Researcher: The target is an IPT/TIG domain-containing protein from Rhodobacterales, and the binder is a nanobody of 117 residues. Both are numbered sequentially along the chain shown.
Target: MNIILSPVRLDTQLELFKSGDTLTINGEAFDFSALPAGATLPRAAINCDWIAGDVTRDEAGVLTVPVVLPHGGNAPEETCFPEPLVDVPDGPVELPPYNTEEILE
Starting nanobody: EVQLVESGGGLVQPGGSLRLSCAASGGTISGRPVGWFRQAPGKEREFVAAIYWSLGITAYADSVKGRFTISADNSKNTAYLQMNSLKPEDTAVYYCAKKRSRTSSDWGQGTLVTVSS

Folding the sequences together gives this model.
């Protein structure tokens, strides 16, 4: 599973958990196992505001899930312009930080 | 380090169109992601669109979906933003950015787009 991160200035935090073809978004599970290879699930068919676009499965069976990435007013560049998460392992999904770490001085 | 120069900004009436260009030198426009951002007066800079070369996909902010199109011409080492159905809310300085690493990017100086009647 690949996850595309679409950065948006938001106050709400995001937690993602992956288990196979299921993505749990802020505690709500979304199971994409029924999506065939080479098929597209339109965003409009997904009842989740955290999904940022169409969900696709390529011919090799790899899911790509576009997700809204919330960030704060002091977010680092890795969060404001994030790279895709490629081949995401099962478990908690590590996301770019919401804001820059505090300056220790 | 990639040097980026934006062009094509200007004054346009609501409902009009503009095409922005982002010419790259000292590096390639392809490979790591390239994107467009904008900053309206008194507001924070926001994401507009990106090309994710490794996945062969483009992405857009919800506010511009269906109106804006990001593209690139690798032979000219240039990225583009086609902006259609422009609204006053699209008034901003538009910046091109190219990822250098996970934590860093190269940025252009910006080009001003004003949408006003």
């Amino acid at each position: 599973m690949n996850i595309i991160l679409s950065p948006v200035r938001l106050d709400t935090q995001l937690e993602l958990f992956k288990s196979g073809d299921t993505l749990t978004i802020n505690g709500e599970a979304f199971d994409f196992s029924a999506l065939p290879a080479g098929a597209t699930l339109p965003r409009a068919a997904i009842n989740c505001d955290w999904i940022a676009g169409d969900v696709t499965r390529d011919e090799a069976g790899v899911l790509t899930v576009p997700v809204v990435l919330p960030h704060g007013g002091n977010a680092p560049e890795e969060t404001c312009f994030p790279e895709p998460l490629v081949d995401v392992p099962d478990g908690p999904v590590e996301l770019p930080p919401y804001n820059t770490e505090e300056i220790l001085e | 380090e990639v040097q980026l120069v934006e062009s094509g900004g200007g004054l346009v009436q609501p409902g009009g169109s503009l095409r922005l260009s982002c010419a790259a030198s000292g590096g390639t426009i392809s490979g790591r992601p390239v994107g467009w951002f904008r900053q309206a007066p008194g507001k924070e800079r926001e994401f507009v669109a990106a090309i994710y070369w490794s996945l062969g996909i483009t992405a857009y902010a919800d506010s511009v979906k269906g109106r804006f199109t990001i593209s690139a011409d690798n032979s000219k080492n240039t990225a583009y933003l086609q902006m259609n159905s422009l609204k006053p809310e699209d008034t901003a300085v538009y910046y091109c950015a190219k990822k250098r690493s996970r934590t860093s990017s190269d940025w252009g100086q910006g080009t001003l787009v004003t949408v006003s009647s």
How does the starting design sit?

Modeller: It rests on two patches of the target. CDR2 covers a greasy strand edge: Y52 and L55 lie against the target's I4 and P84, L55 also reaches N2, and I57 touches I4. CDR1 and CDR3 take the stretch from E77 to P84, which mixes acids with the aromatic F81. There R32 forms a salt bridge with E83, P33 and K99 both contact F81 and E83, A97 sits against F81, R102 pairs with E78, and S105 hydrogen-bonds to E77 through its backbone. Framework residues fill in around them: F37 on C80 and F81, F47 on P7, E44 in a salt bridge with R9, K65 hydrogen-bonded to the backbone of A52, and W107 hydrogen-bonded to E77. All of this is modelled. The structures and binding effects are plausible, but they are computed, and nothing here has been measured.

Researcher: The first step combines Y52E, R102H and S104T. In the template, Y52 contacts I4 and P84, R102 pairs with E78, and S104 only grazes E77. Rate the set on predicted binding: helps, hurts, or neutral?

Modeller: Hurts, and by a large margin in the predictions, so the template stays. E52 keeps P84 but loses I4, H102 swaps the salt bridge for a hydrogen bond to E83, and T104 still just grazes E77. One likely factor is the charged E52, which suits greasy I4 poorly, but the three mutations can't be separated.

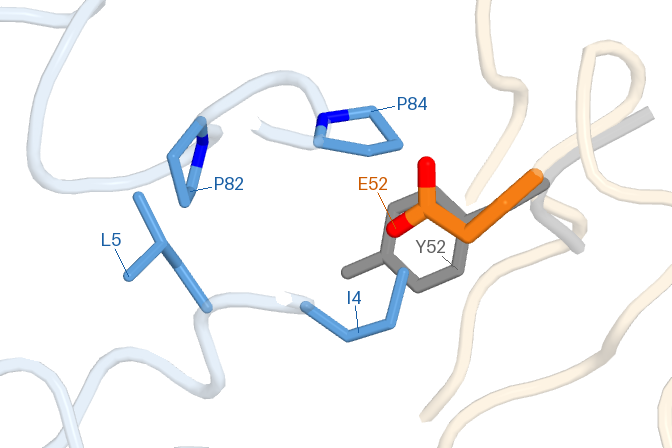
Y52E, with the old side chain in gray, the new one in orange and target residues I4, L5, P82 and P84 in blue. Dashes in these pictures mark polar contacts in a single prediction; some don't hold up in repeat predictions, and the text doesn't count them.

Researcher: Next is P33N alone, in CDR1. P33 lies against F81 and E83. Would P33N strengthen the predicted grip on the target?

Modeller: No, it is predicted to weaken the grip severely, and the template is unchanged. N33 still touches F81 but no longer E83. The probable problem is polarity, since an amide is a poor partner for an aromatic ring.

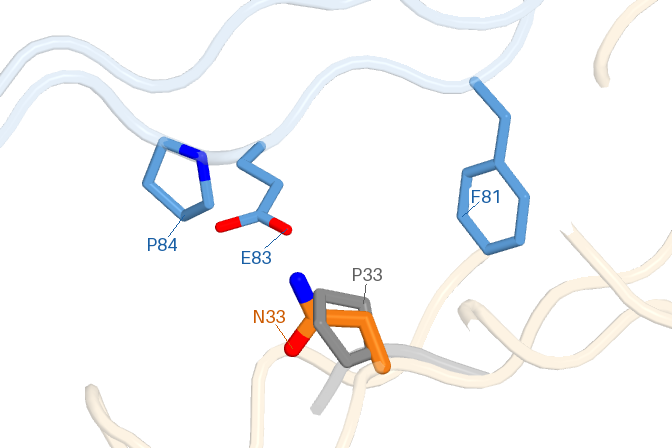
P33N, shown with target residues F81, E83 and P84.

Researcher: This step carries A50G, R102F and S105A. A50, in CDR2, just brushes F81. In CDR3, R102 holds its salt bridge with E78, and S105 its backbone hydrogen bond to E77. How does the trio look for predicted binding?

Modeller: Poor; modelled binding deteriorates sharply, and the template stands. G50 has no lasting contact. F102 lies against E78 and E83, and A105 only skims E77 and F81, without the hydrogen bond. F102 may contribute by setting an uncharged ring among acids, though no single mutation can be blamed.

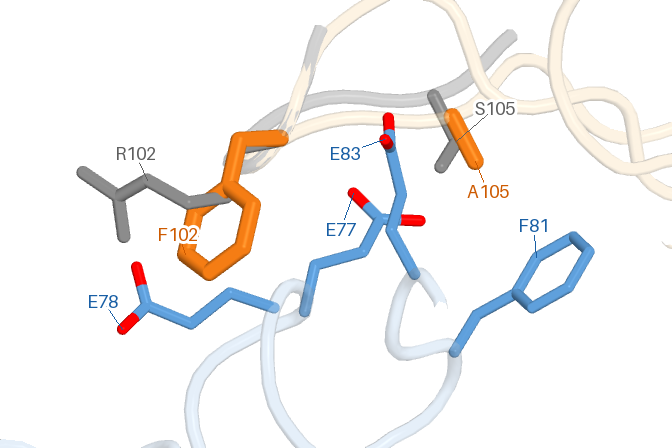
R102F and S105A, shown with target residues E77, E78, F81 and E83.

Researcher: Now L55I, A97E and S104N together. L55 covers N2, I4 and P84 from CDR2, A97 sits on F81, and S104 grazes E77. What's the verdict on predicted binding?

Modeller: Unfavourable, with far weaker binding predicted; the template holds. The model can't place this variant reliably, so there are no new contacts to read. A97E is a reasonable suspect, because it puts a negative charge where a small nonpolar residue met F81, but that stays a guess within a set of three.

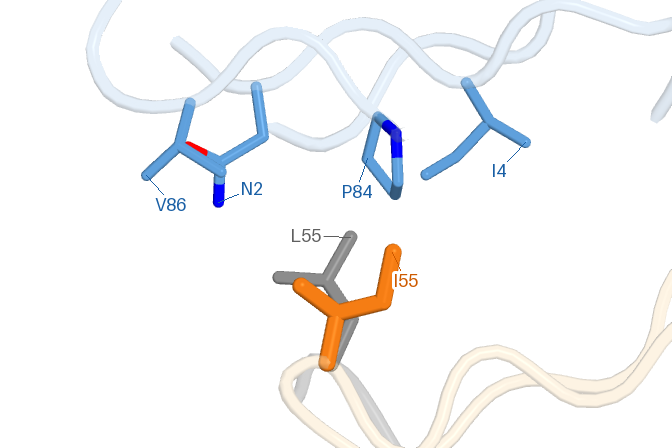
L55I laid onto the earlier design's pose, shown with target residues N2, I4, P84 and V86.

Researcher: The next set is P33F, S104H and S105K. P33 contacts F81 and E83, S104 grazes E77, and S105 gives E77 its backbone hydrogen bond. Answer with up, down, or flat: how does the set affect predicted binding?

Modeller: Down, and steeply, by the model's estimate. The template remains as it was. Again the placement is too uncertain to describe contacts. F33 is much bulkier than proline and may not fit, but the two CDR3 mutations could matter just as much.

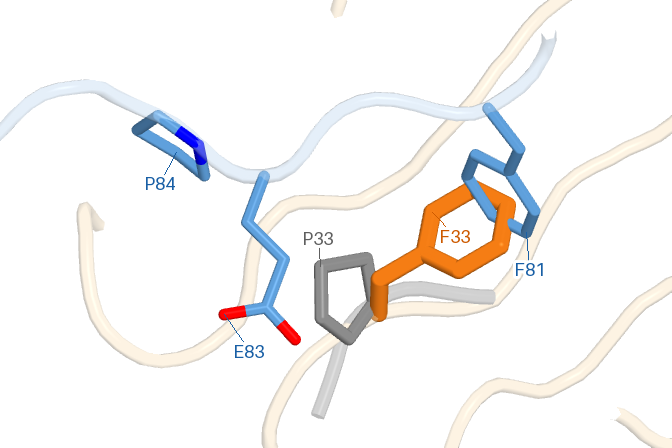
P33F laid onto the earlier design's pose, shown with target residues F81, E83 and P84.

Researcher: This step pairs two CDR1 mutations, T28S and P33A, with T103Y in CDR3. T28 has no steady contact, P33 touches F81 and E83, and T103 lies against E78. Rate the set on predicted binding: helps, hurts, or neutral?

Modeller: Helps: predicted binding improves, and all three mutations enter the template. S28 still touches nothing steadily, A33 keeps F81 but gives up E83, and Y103 stays on E78. Elsewhere R32 now also lies against E83, Y52 hydrogen-bonds to the backbone of P82, and L55 trades I4 for V86. A33 may help by being small and nonpolar beside F81, but the set doesn't say which mutation counts.

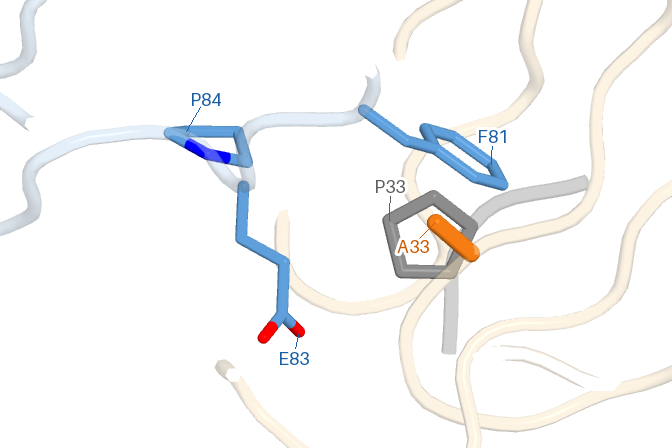
P33A, shown with target residues F81, E83 and P84.

Researcher: R32Q comes alone. R32, in CDR1, both lies against E83 and forms a salt bridge with it. Would R32Q strengthen the predicted grip?

Modeller: No, the grip is predicted to weaken, so R32 stays in the template. Q32 merely skims E83. R102 moves onto E83 while K99 loses its contact there. The natural inference is charge: glutamine is polar but can't form a salt bridge with an acid.

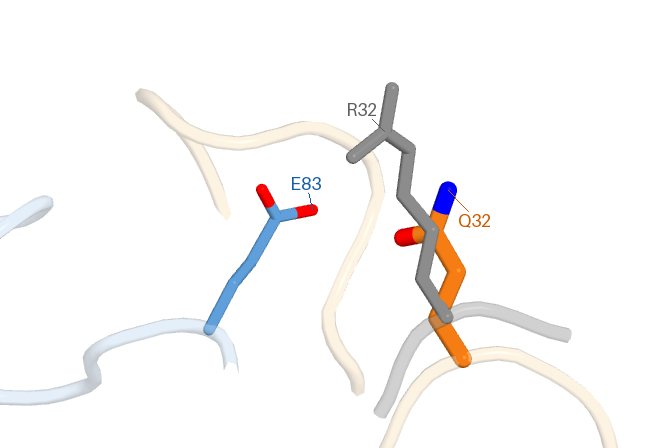
R32Q, shown with target residue E83.

Researcher: Next are I57R in CDR2 and A97L and S105L in CDR3. I57 now only grazes I4 and T64, A97 sits on F81, and S105 hydrogen-bonds to E77 through both backbone and side chain. How does this set look for predicted binding?

Modeller: Poor; predicted binding worsens, and the template keeps its residues. Yet the contacts look fuller. R57 lies along I4 and hydrogen-bonds to T56, L97 stays on F81, and L105 keeps the backbone hydrogen bond while covering E77 and F81. R32 does lose some of its contact with E83, and Y52 its hydrogen bond to P82. Those contacts don't clearly explain the drop.

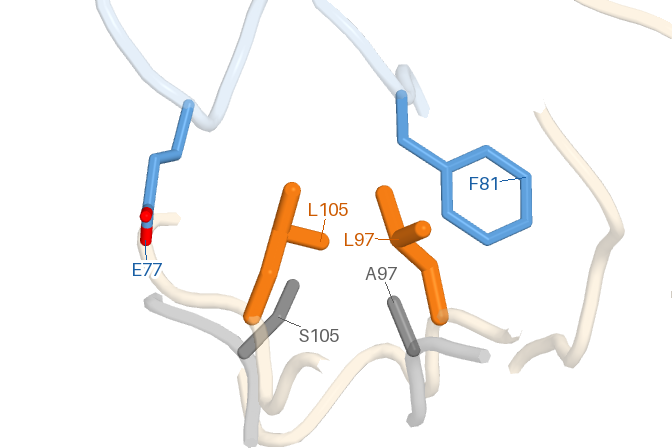
S105L and A97L, shown with target residues E77 and F81.

Researcher: I57A is a single mutation at that CDR2 position, where I57 grazes I4 and T64. What's the verdict on its predicted binding?

Modeller: Favourable: binding is predicted to improve, and I57A joins the template. A57 touches I4 only lightly, while neighbouring L55 regains its contact with I4. Perhaps the smaller side chain leaves L55 more room on that greasy patch.

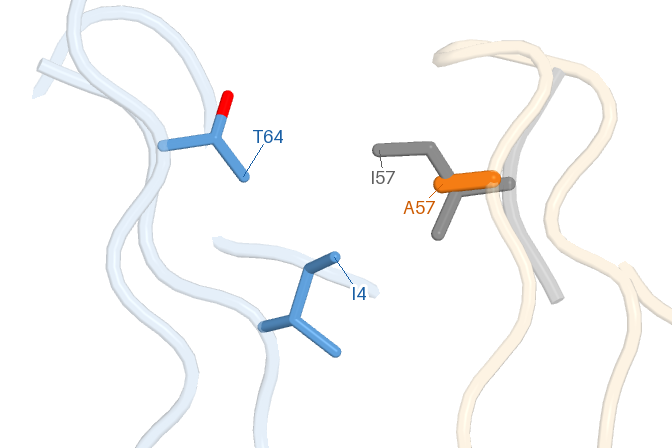
I57A, shown with target residues I4 and T64.

Researcher: Y52L returns to CDR2's aromatic residue. Y52 covers I4 and P84 and hydrogen-bonds to the backbone of P82. Answer with up, down, or flat: how does Y52L affect predicted binding?

Modeller: Flat. The predictions put it about level with the template, which keeps Y52. L52 still covers I4 and P84 but loses the hydrogen bond, and F37 drops its contact with C80. The likely reason is that leucine is also greasy, so the main character of the contact survives.

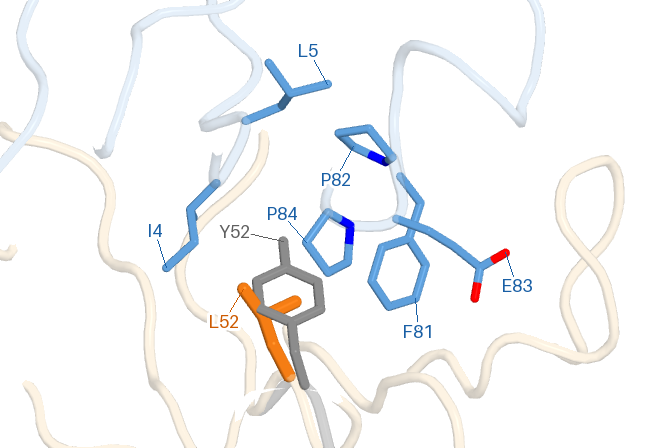
Y52L, shown with target residues I4, L5, F81, P82, E83 and P84.

Researcher: G56S is also in CDR2, where G56 has no steady contact with the target. Rate it on predicted binding: helps, hurts, or neutral?

Modeller: Neutral, as far as the predictions can tell, and the template keeps G56. S56 makes no steady contact either, which fits the lack of effect.

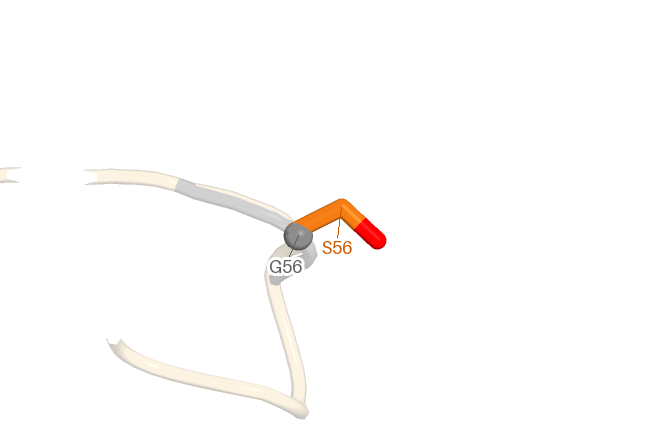
G56S, with no target residue close enough to be drawn.

Researcher: K99Y is in CDR3. K99 lies against F81 and E83, and its side chain hydrogen-bonds to the backbone of F81. Would K99Y strengthen the predicted grip?

Modeller: No, the grip is predicted to become far weaker, and K99 stays. The variant can't be placed with confidence, so its own contacts are unknown. What tyrosine certainly lacks is lysine's positive charge, which suits a site beside E83.

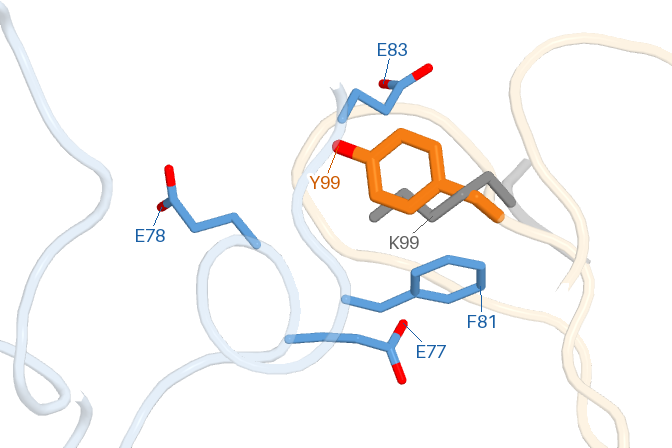
K99Y laid onto the earlier design's pose, shown with target residues E77, E78, F81 and E83.

Researcher: A59Q sits at the end of CDR2, where A59 only brushes I4 and S6. How does A59Q look for predicted binding?

Modeller: Promising: predicted binding improves, and Q59 enters the template. It settles against I4 and S6, and its side chain hydrogen-bonds to the backbone of A52. Y52 loses its hydrogen bond to P82. The probable gain is reach, as glutamine is longer than alanine and has a polar end.

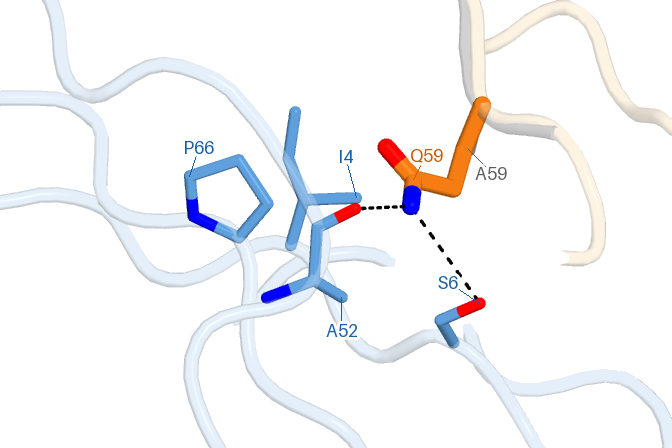
A59Q, shown with target residues I4, S6, A52 and P66.

Researcher: S101N is in CDR3, where S101 just grazes E83. What's the verdict on its predicted binding?

Modeller: Neutral. Predicted binding is about unchanged, and the template keeps S101. N101 grazes E83 in the same way, so one small polar residue has replaced another with little at stake.

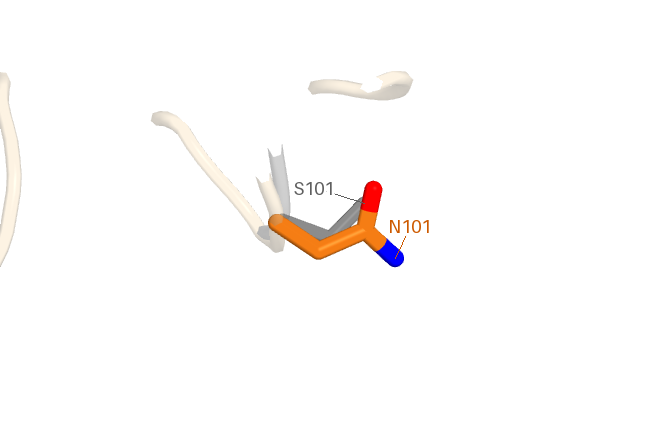
S101N, with no target residue close enough to be drawn.

Researcher: Q59F revisits position 59. Q59 covers I4 and S6 and hydrogen-bonds to the backbone of A52. Answer with up, down, or flat: how does Q59F affect predicted binding?

Modeller: Down, according to the model, so Q59 stays in the template. F59 covers more of the target, touching I4, S6, A52, G53 and P66, but it can't make glutamine's hydrogen bond. K65 also leaves the backbone of A52 for a salt bridge with D54, S105 loses its backbone hydrogen bond to E77, and F37 its contact with C80. Lost polar contacts seem to outweigh the added greasy surface.

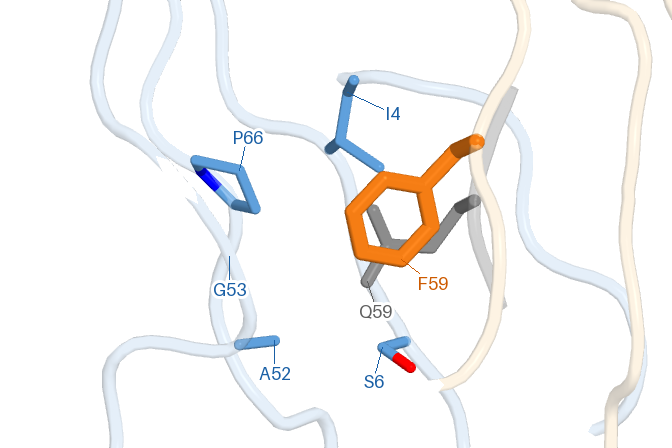
Q59F, shown with target residues I4, S6, A52, G53 and P66.

Researcher: R102Q tests CDR3's salt bridge between R102 and E78 on its own. Rate it on predicted binding: helps, hurts, or neutral?

Modeller: Neutral; the predictions put it about level, and R102 stays in the template. Q102 only skims E78 and E83. This salt bridge apparently contributes little, unlike the one R32 makes.

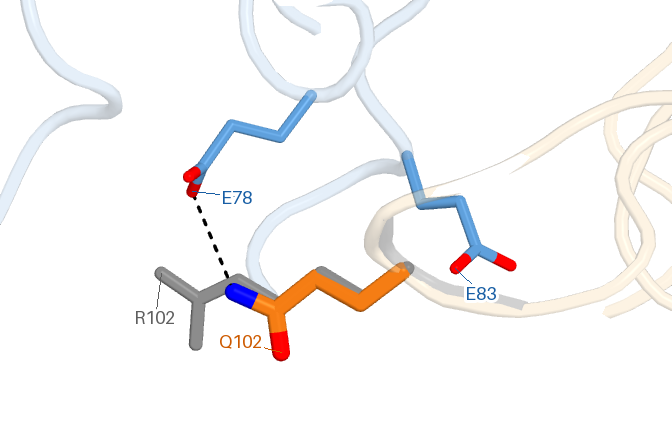
R102Q, shown with target residues E78 and E83.

Researcher: Y103T restores the starting residue at 103, where Y103 lies against E78. Would it strengthen the predicted grip?

Modeller: No, binding is predicted to stay roughly where it was, and the template keeps Y103. T103 also lies against E78, so the ring seems to add little. That makes T103Y an unlikely source of the earlier gain it shared with T28S and P33A.

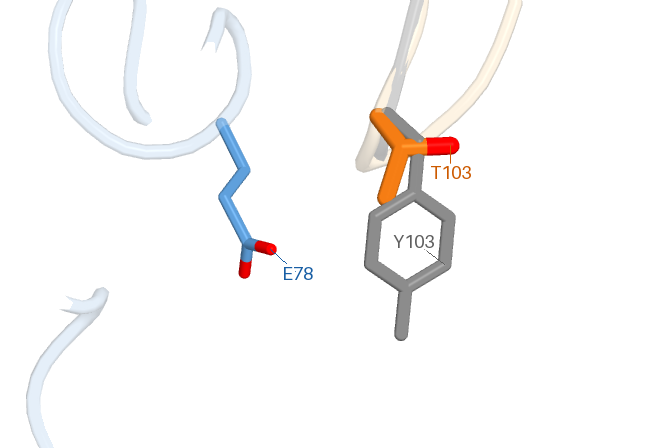
Y103T, shown with target residue E78.

Researcher: Which design is the overall best, and how does it compare with the start?

Modeller: It is the template as it now stands, with T28S, P33A, I57A, A59Q and T103Y. Its binding is predicted to be far stronger than the starting design's, and its modelled pose is confident.
Final nanobody: EVQLVESGGGLVQPGGSLRLSCAASGGSISGRAVGWFRQAPGKEREFVAAIYWSLGATQYADSVKGRFTISADNSKNTAYLQMNSLKPEDTAVYYCAKKRSRYSSDWGQGTLVTVSS

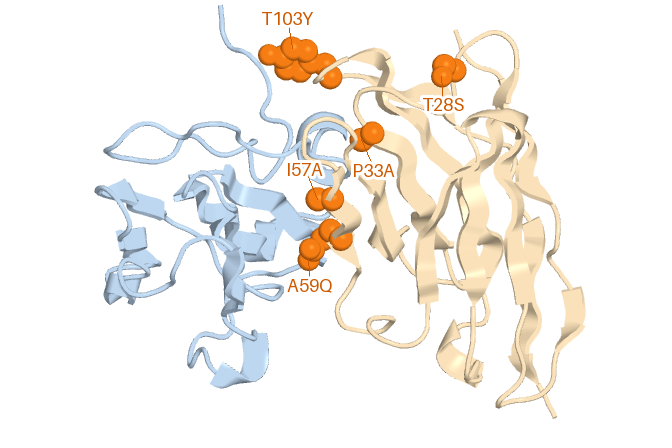
The whole final complex, with the target in pale blue, the binder in pale orange and the side chains that differ from the start as orange spheres.

Researcher: So what does this target want from a binder?

Modeller: The predictions favor positive charge beside E83. R32 and K99 carry that part, and losing either one alone is costly. R102 on E78 looks replaceable, at least by glutamine.

Around F81, they favor a small, nonpolar residue at position 33. Asparagine there fares badly by itself; phenylalanine does too, but only in a set. A97 also suits F81 as it is, though its replacements were never tried alone.

On the strand edge, position 52 wants a greasy side chain over I4 and P84, and tyrosine and leucine serve about equally well. L55 shares that patch, with alanine favored beside it at 57. Position 59 wants length plus a polar end, as in glutamine, and bulk alone is no substitute.

The things to avoid are an uncharged residue at 32 or 99 and, more tentatively, an acid at 52 or 97, since those came only in sets. More contact isn't always better either: Q59F covers more of the target and is still predicted to bind worse. Positions 56 and 101 hardly matter in the changes tried. The framework contacts from F37, E44, F47, K65 and W107 were never mutated, so their worth is untested even in the model.